# A nanobody against Bacillus Hfq, swap by swap

The starting design was a 115-residue nanobody (VHH) that sat on the RNA chaperone Hfq from Bacillus with all three CDRs and part of its framework. Every structure and binding effect here was computed, and none was measured in a lab.

Target sequence: MYIELDFVMQYLDHKKMPCTFVLQGGKSLKGIIDGRDTYTIFVQTEEKTHCLFKGSVIDIIPAEKLDLKEIKDITYKWNQEQMKKKQMSQKNNVSKKSLFVESKF

Starting nanobody: QVQLQESGGGLVQPGGSLRLSCAASGSISSFLAMGWYRQPPGKQREWVATITIRGTTRYADSVKGRFAISRDNAKNTVYLQMNDLKPEDTAVYYCNAYTSRGVSWGQGTQVTVSS

Predicted complex (target, then binder):
Amino acid sequence: MYIELDFVMQYLDHKKMPCTFVLQGGKSLKGIIDGRDTYTIFVQTEEKTHCLFKGSVIDIIPAEKLDLKEIKDITYKWNQEQMKKKQMSQKNNVSKKSLFVESKF
Amino acid sequence: QVQLQESGGGLVQPGGSLRLSCAASGSISSFLAMGWYRQPPGKQREWVATITIRGTTRYADSVKGRFAISRDNAKNTVYLQMNDLKPEDTAVYYCNAYTSRGVSWGQGTQVTVSS
């Protein structure tokens, strides 16, 4: 099965699944993805939020076993719903868009 | 390891409400997350809801708007308020807790929604 890494991270962020993040240099963090952009992952640990560059992350070890088929199916569904909300927001462009976070996926 | 005790399950009619409780053997204010899962008859266990250390809540699509997860740090207890219950909500409900040391699960409590 083929799946994009960004959809796996979307799933982990949406579900707020705890993960261990293995970093360059041999250190690791246990935390929850709490947002991301093109180059970074925000990780909430027990003490603080870290901003990690994706290039410094060697491995992401989720606390639960992943079902890649389920992840592919549910992220497809979520992204379809985001497209519908984006279409509604464009229809109502006079109202407000500031409360919606645009997401590529 | 953290020990979890669930309570509040039972038999309820469609459209009814139940509140599940999950009491922890330690301070829940330091847990990364706690959550609720359910296993319907003859099906795999499925995710229901999560509450994070920061208090962010997330829900499976099938329960969004009807269920609410919350916590009481003073009582070290996480709750699942279940409203507008449907026969499809019939399952054994489990809570779990994620800490830096690993995951702990409760034994489960039966919820049955039937006329």
């Amino acid at each position: 099965m083929y799946i994009e890494l960004d959809f796996v991270m979307q799933y982990l962020d949406h579900k707020k699944m705890p993960c261990t993040f293995v970093l360059q240099g041999g250190k690791s963090l246990k935390g929850i993805i709490d947002g991301r952009d093109t180059y970074t992952i925000f990780v909430q640990t027990e003490e603080k939020t870290h901003c990690l560059f994706k290039g410094s992350v060697i491995d992401i070890i989720p606390a639960e076993k992943l079902d890649l088929k389920e992840i592919k199916d549910i992220t497809y569904k979520w992204n379809q719903e985001q497209m519908k909300k984006k279409q509604m927001s464009q229809k109502n462009n006079v109202s407000k868009k500031s409360l919606f976070v645009e997401s590529k996926f | 390891q953290v020990q979890l005790q669930e309570s509040g399950g039972g038999l309820v009619q469609p459209g009814g409400s139940l509140r599940l409780s999950c009491a922890a053997s330690g301070s829940i204010s330091s847990f990364l997350a706690m959550g609720w899962y359910r296993q319907p008859p003859g099906k795999q266990r499925e995710w229901v809801a999560t509450i994070t250390i920061r208090g962010t809540t997330r829900y499976a699509d099938s329960v969004k708007g009807r269920f609410a997860i919350s916590r009481d740090n003073a009582k070290n207890t996480v709750y699942l308020q279940m409203n507008d219950l449907k026969p499809e909500d019939t399952a054994v409900y489990y809570c779990n807790a994620y800490t830096s040391r690993g995951v702990s699960w409760g034994q489960g409590t039966q919820v049955t929604v039937s006329s």

Numbering runs sequentially along each chain, without an antibody scheme, and swaps always refer to the binder.

In CDR1, L32 rested on the target's K30, G31, T45 and E46. In CDR2, T52 lay against Hfq's K16 and I32, R54 hydrogen-bonded to its Q44, and R58 to the backbone of its H14. CDR3 set Y98 against the target's P18, A63 and E64, while framework residues Y37 and W47 met its E64 and K15, respectively.

## CDR2 and the loops on either side

Carrying R54W/V103L, the binder was predicted to bind far better than the starting design. At CDR2 position 54, tryptophan gave up the hydrogen bond to Hfq's Q44 but lay across its I32, Q44 and T45. In CDR3, L103 reached the target's E64, whereas valine had had no steady partner. Added nonpolar contact may have helped, though neither swap was tested alone. This became the working design.

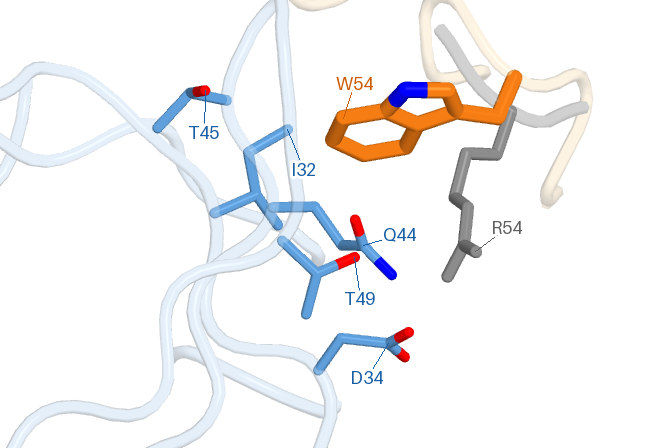
R54W near target I32, Q44 and T45, with the old side chain gray, the new one orange and target residues blue. Each close-up shows one of several predicted models, with close polar atoms joined by dashes; a bond that most other predictions lack is treated as absent in the text.

In this binder, S30R/R58K sharply reduced predicted binding. CDR1 position 30 only grazed Hfq's E46 as either residue. Lysine at 58 stayed against the target's K16 but lost arginine's contact with H14, including the hydrogen bond to its backbone. Keeping the charge was apparently not enough, although S30R may have shared the blame.

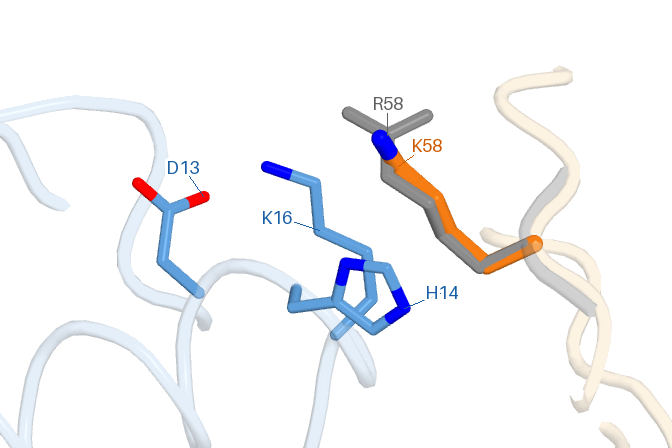
R58K beside target D13, H14 and K16.

Once L32E/L103G was introduced instead, the binder was expected to hold Hfq far more loosely. L32 had nestled among the target's P18, G31, I32 and T45, and L103 had touched its E64. The variant had no reliable pose, so its contacts were unknown. Partly burying a carboxylate is costly, and glycine leaves no side chain to pack.

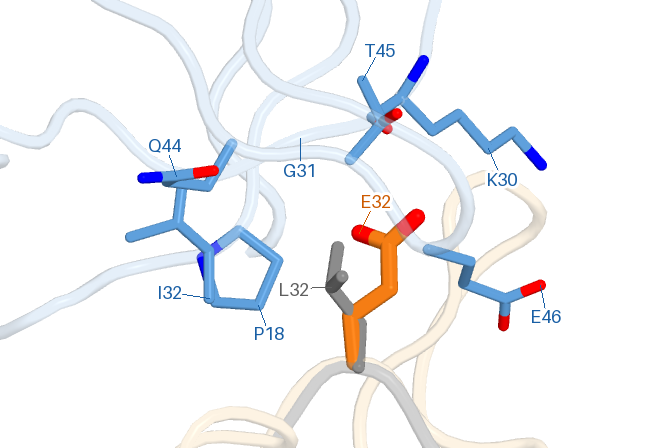
L32E overlaid on the earlier pose, among target P18, G31, I32 and T45.

With W54S/R58S, the binder was predicted to bind about like the working design, which stayed in place. S54 kept only the contact with Hfq's Q44. S58 no longer lay against the target's H14 and K16, but still hydrogen-bonded to the H14 backbone. New contacts from binder T50 and I53, and the removal of a positive charge near Hfq's K16, may have compensated. Neither large side chain appeared indispensable.

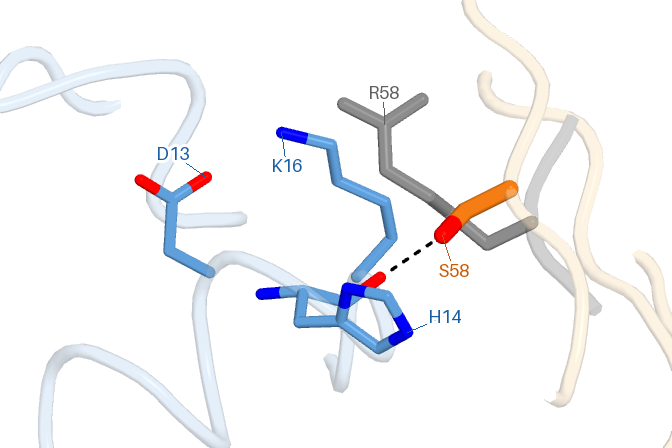
R58S with target D13, H14 and K16.

## Around the target's P18, K30 and A63

The L32R/Y98F pair cut predicted binding heavily, and no convincing pose emerged. Arginine put a long, positive side chain into leucine's largely nonpolar seat, close to Hfq's K30. Phenylalanine removed the hydroxyl from a ring that had rested on the target's P18, K30 and A63. The two effects could not be separated.

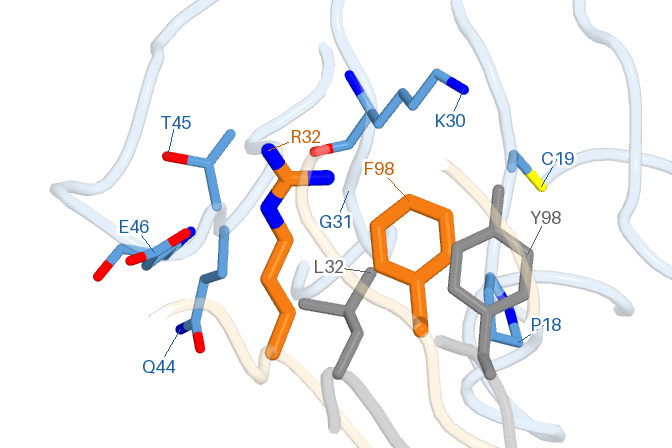
L32R and Y98F near target P18, K30, G31 and T45.

After Y98D/R101E/G102E, modelled binding was much looser. The ring at 98 was gone, while R101 and G102 had had no steady target contacts to lose. With no trustworthy pose, one could only guess that three new acids crowded into CDR3 repelled one another or Hfq's E64.

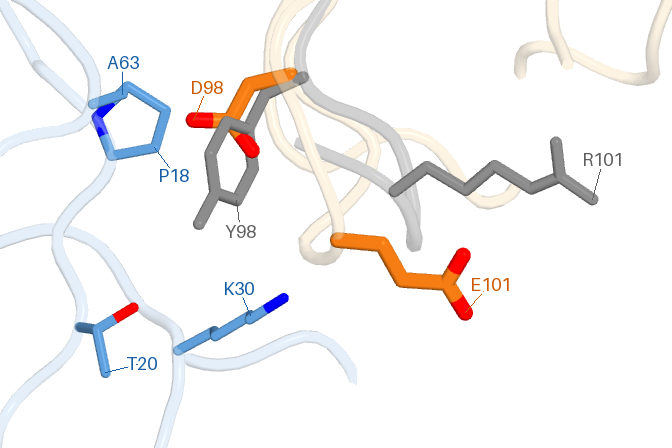
Y98D and R101E overlaid on the earlier pose, with target P18, T20, K30 and A63.

Carrying W54K/Y98F/L103E, the binder was computed to bind far worse than the working design and could not be placed with confidence. Lysine replaced the ring covering Hfq's I32, Q44 and T45, and position 98 again lost its hydroxyl. Glutamate took over from a leucine that had touched the target's E64, making charge repulsion one plausible cause.

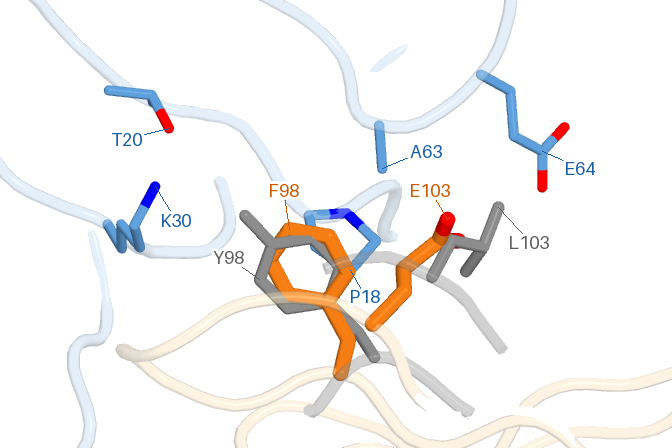
Y98F and L103E with target P18, K30, A63 and E64.

## The edge by the target's E46, and the nearby strands

In this binder, S30K/T99Q boosted predicted binding. Serine at 30 had only brushed Hfq's E46, whereas lysine settled against it, a reasonable match of charges even without a salt bridge. CDR3 position 99 had no steady contact before or after, so any contribution from it was unexplained. Binder L32 slipped off the target's P18 and I32. Both swaps joined the working design.

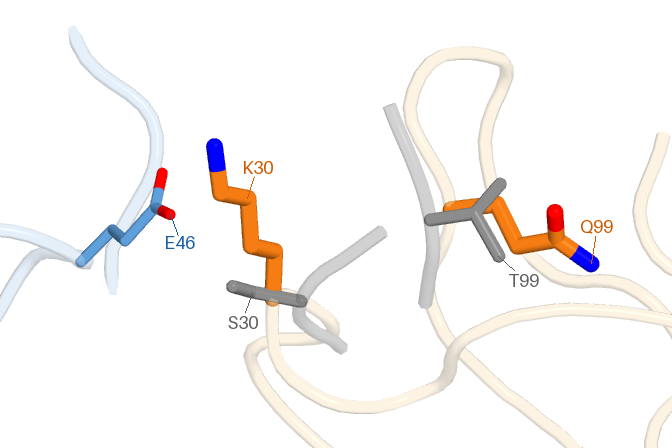
S30K and T99Q, with target E46.

Once K30R/W54R went in, the binder was predicted to grip more loosely. Its R30 did form a salt bridge with Hfq's E46, but R54 touched only Q44 of the target residues that tryptophan had covered, and binder Y37 lost a hydrogen bond to the target's K15. Serine had been tolerated at 54 with similarly little contact, so lost packing alone seemed an incomplete explanation. A new salt bridge did not guarantee a better design.

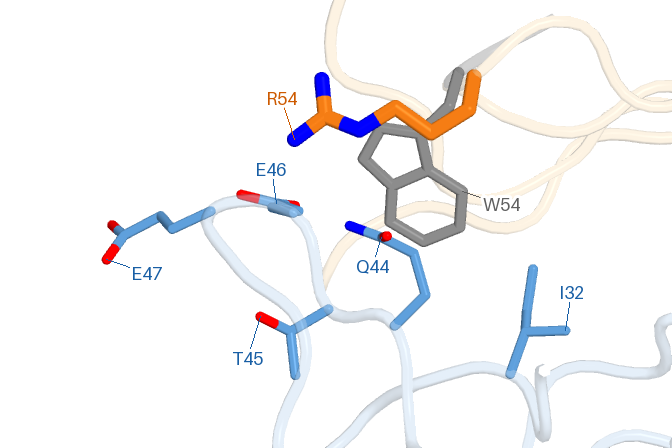
W54R beside target I32, Q44, T45 and E46.

With L32K/T52V/L103V, the binder was expected to bind much worse, and its pose was uncertain. Lysine brought a positive charge to a position touching Hfq's K30. Valine at 52 kept roughly the shape that had fitted against the target's K16 and I32 but lacked the hydroxyl, and valine at 103 shortened a side chain that had reached its A63 and E64.

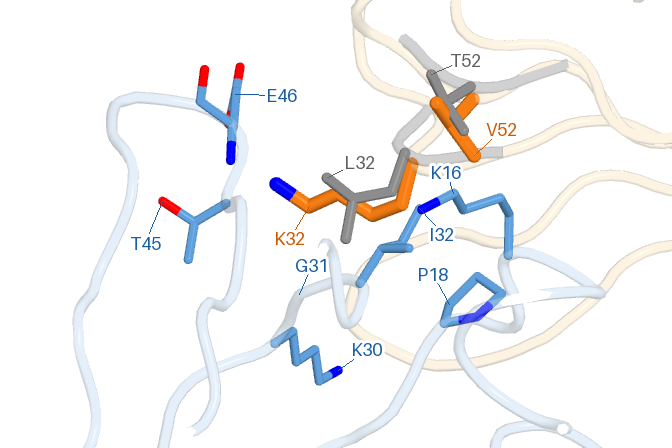
L32K and T52V overlaid on the earlier pose, near target K16, K30, G31 and I32.

## CDR3 and the target's K30

The I53K/Y98D/G102N combination improved predicted binding. D98 lost tyrosine's contact with Hfq's A63 but stayed against its P18 and K30, gaining both a salt bridge and a backbone hydrogen bond to that lysine. K53, like isoleucine, only skimmed the target's E46, and N102 came lightly up to its A63. Elsewhere, binder T50 and T56 closed on Hfq's K16, while binder K30 left the target's E46.

The new charge pair was the most visible explanation, though it was not isolated. Y98D had fared badly alongside two glutamates, so its context evidently mattered. All three swaps entered the working design.

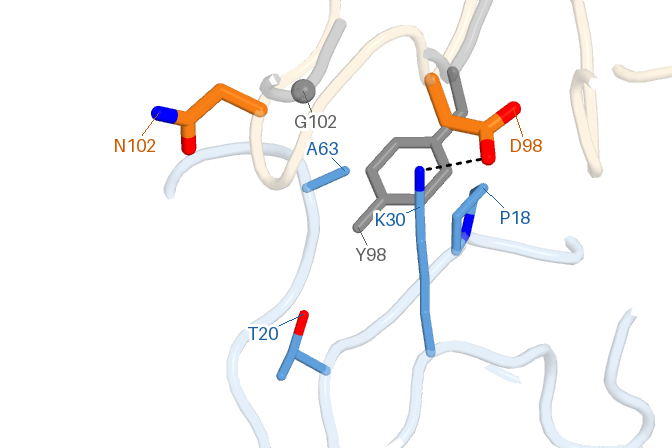
Y98D and G102N with target P18, T20, K30 and A63.

After T52H/S100P/R101Y, computed binding was far weaker, with no dependable pose. The backbone of S100 had hydrogen-bonded to Hfq's K30, and proline both lacks an amide hydrogen and constrains a loop. Histidine may also have crowded the target's K16 and I32. R101 had only skirted Hfq's T20 and I61 to A63, giving little clue to tyrosine's effect.

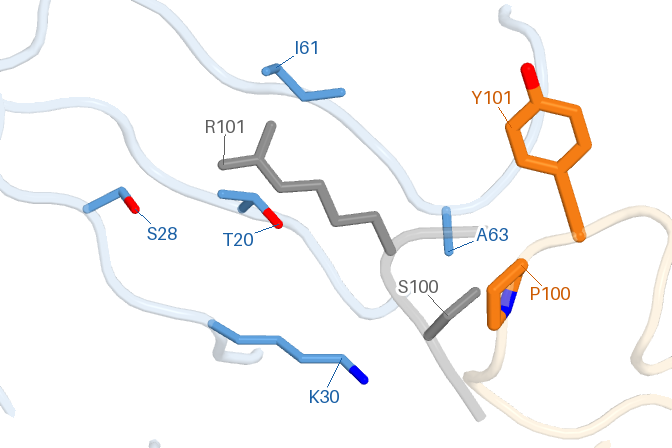
R101Y and S100P overlaid on the earlier pose, near target T20, K30, I61 and A63.

## From the target's helix end to its strands

Carrying W54H/R58E, the binder was predicted to bind far worse and had no well-defined placement. Histidine offered a smaller ring to Hfq's Q44 and T45. Glutamate might have seemed a good partner for the target's K16, but R58 had been hydrogen-bonding to the backbone of its D13 and H14. Carbonyls at a helix end suit a donor, which a carboxylate is not.

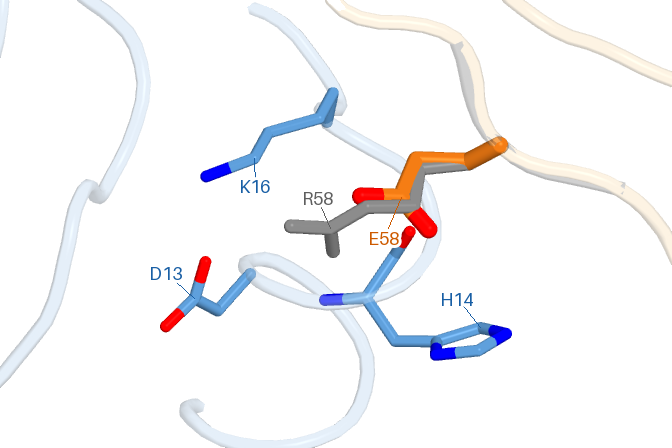
R58E overlaid on the earlier pose, beside target D13, H14 and K16.

In this binder, L32R/Y59F greatly reduced modelled binding and left the pose unresolved. CDR2's Y59 had hardly met Hfq's H14, whereas L32 had rested on its K30, G31, I32 and E46. That made the arginine the likelier culprit.

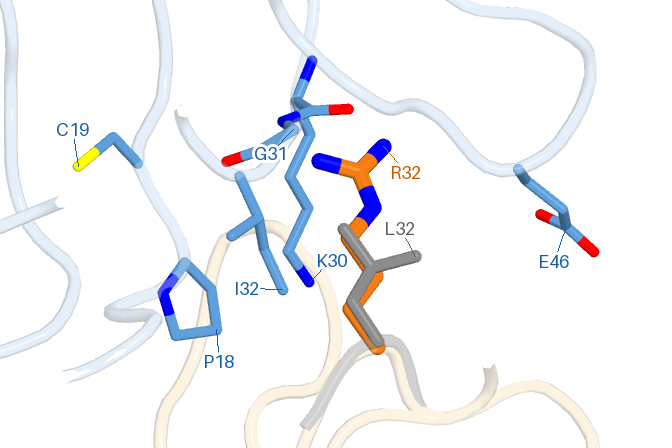
L32R overlaid on the earlier pose, among target K30, G31, I32 and E46.

Once L32S/T52Q/W54L was introduced, the binder was expected to hold on far more loosely, without a credible pose. Serine removed most of leucine's packing surface, glutamine lengthened the side chain against Hfq's K16 and I32, and leucine replaced the ring on its Q44 and T45. Position 32 may have needed nonpolar bulk as well as neutrality.

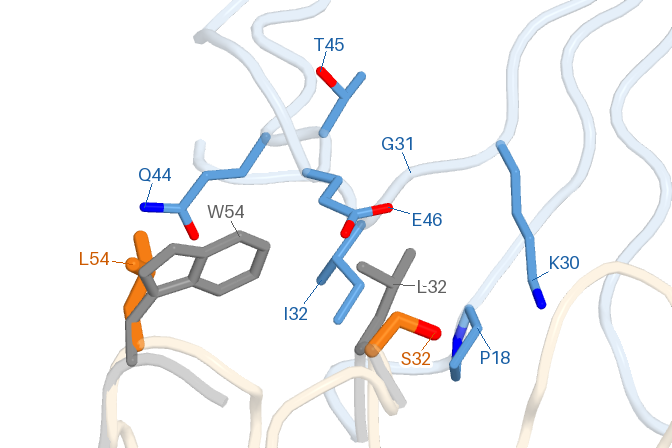
L32S and W54L overlaid on the earlier pose, with target G31, I32, Q44 and T45.

With T50E/R58T, the binder was computed to bind much worse than the working design and could not be positioned reliably. CDR2's T50 had touched Hfq's K16 and hydrogen-bonded to the backbone of its K15, a role glutamate was poorly suited to fill. Threonine at 58 could hardly match arginine's reach, but serine had been tolerated there earlier, which put some suspicion on T50E.

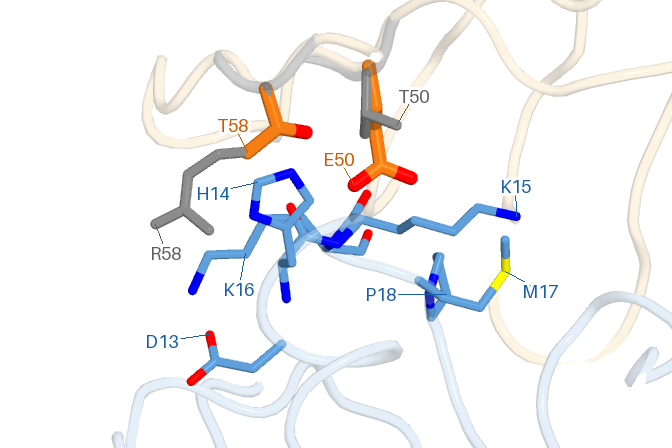
R58T and T50E overlaid on the earlier pose, near target D13, H14, K15 and K16.

## What this surface of Hfq wants

The best design carried S30K/I53K/R54W/Y98D/T99Q/G102N/V103L. It had a confidently modelled interface and was predicted to bind far better than the start.

Final nanobody: QVQLQESGGGLVQPGGSLRLSCAASGSISKFLAMGWYRQPPGKQREWVATITKWGTTRYADSVKGRFAISRDNAKNTVYLQMNDLKPEDTAVYYCNADQSRNLSWGQGTQVTVSS

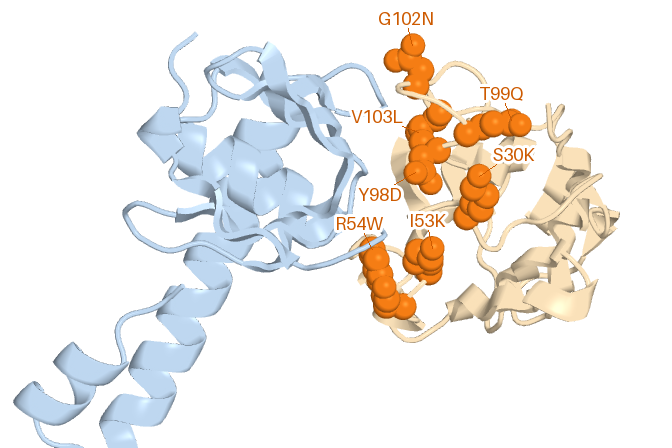
The final complex, with Hfq pale blue, the binder pale orange and side chains that differ from the start as orange spheres.

Since every variant combined swaps, the lessons for single positions remained inferences. The predictions favored leucine at binder position 32, over Hfq's G31 and I32, and a compact threonine at 52. They favored hydrogen-bond donors at 50 and 58 for the target backbone from D13 to K15, with arginine or serine serving at 58. Aspartate at 98 suited the target's K30, supported by the backbone of binder S100. Leucine at 103 suited the region around Hfq's A63, and tryptophan at 54 fitted its Q44 and T45 without seeming essential. Framework Y37 and W47 stayed in contact but were never varied.

The predictions disfavored variants with a charged or small polar residue at 32, arginine at 30, proline at 100, a cluster of acids in CDR3, or glutamate facing the target backbone at 50 or 58.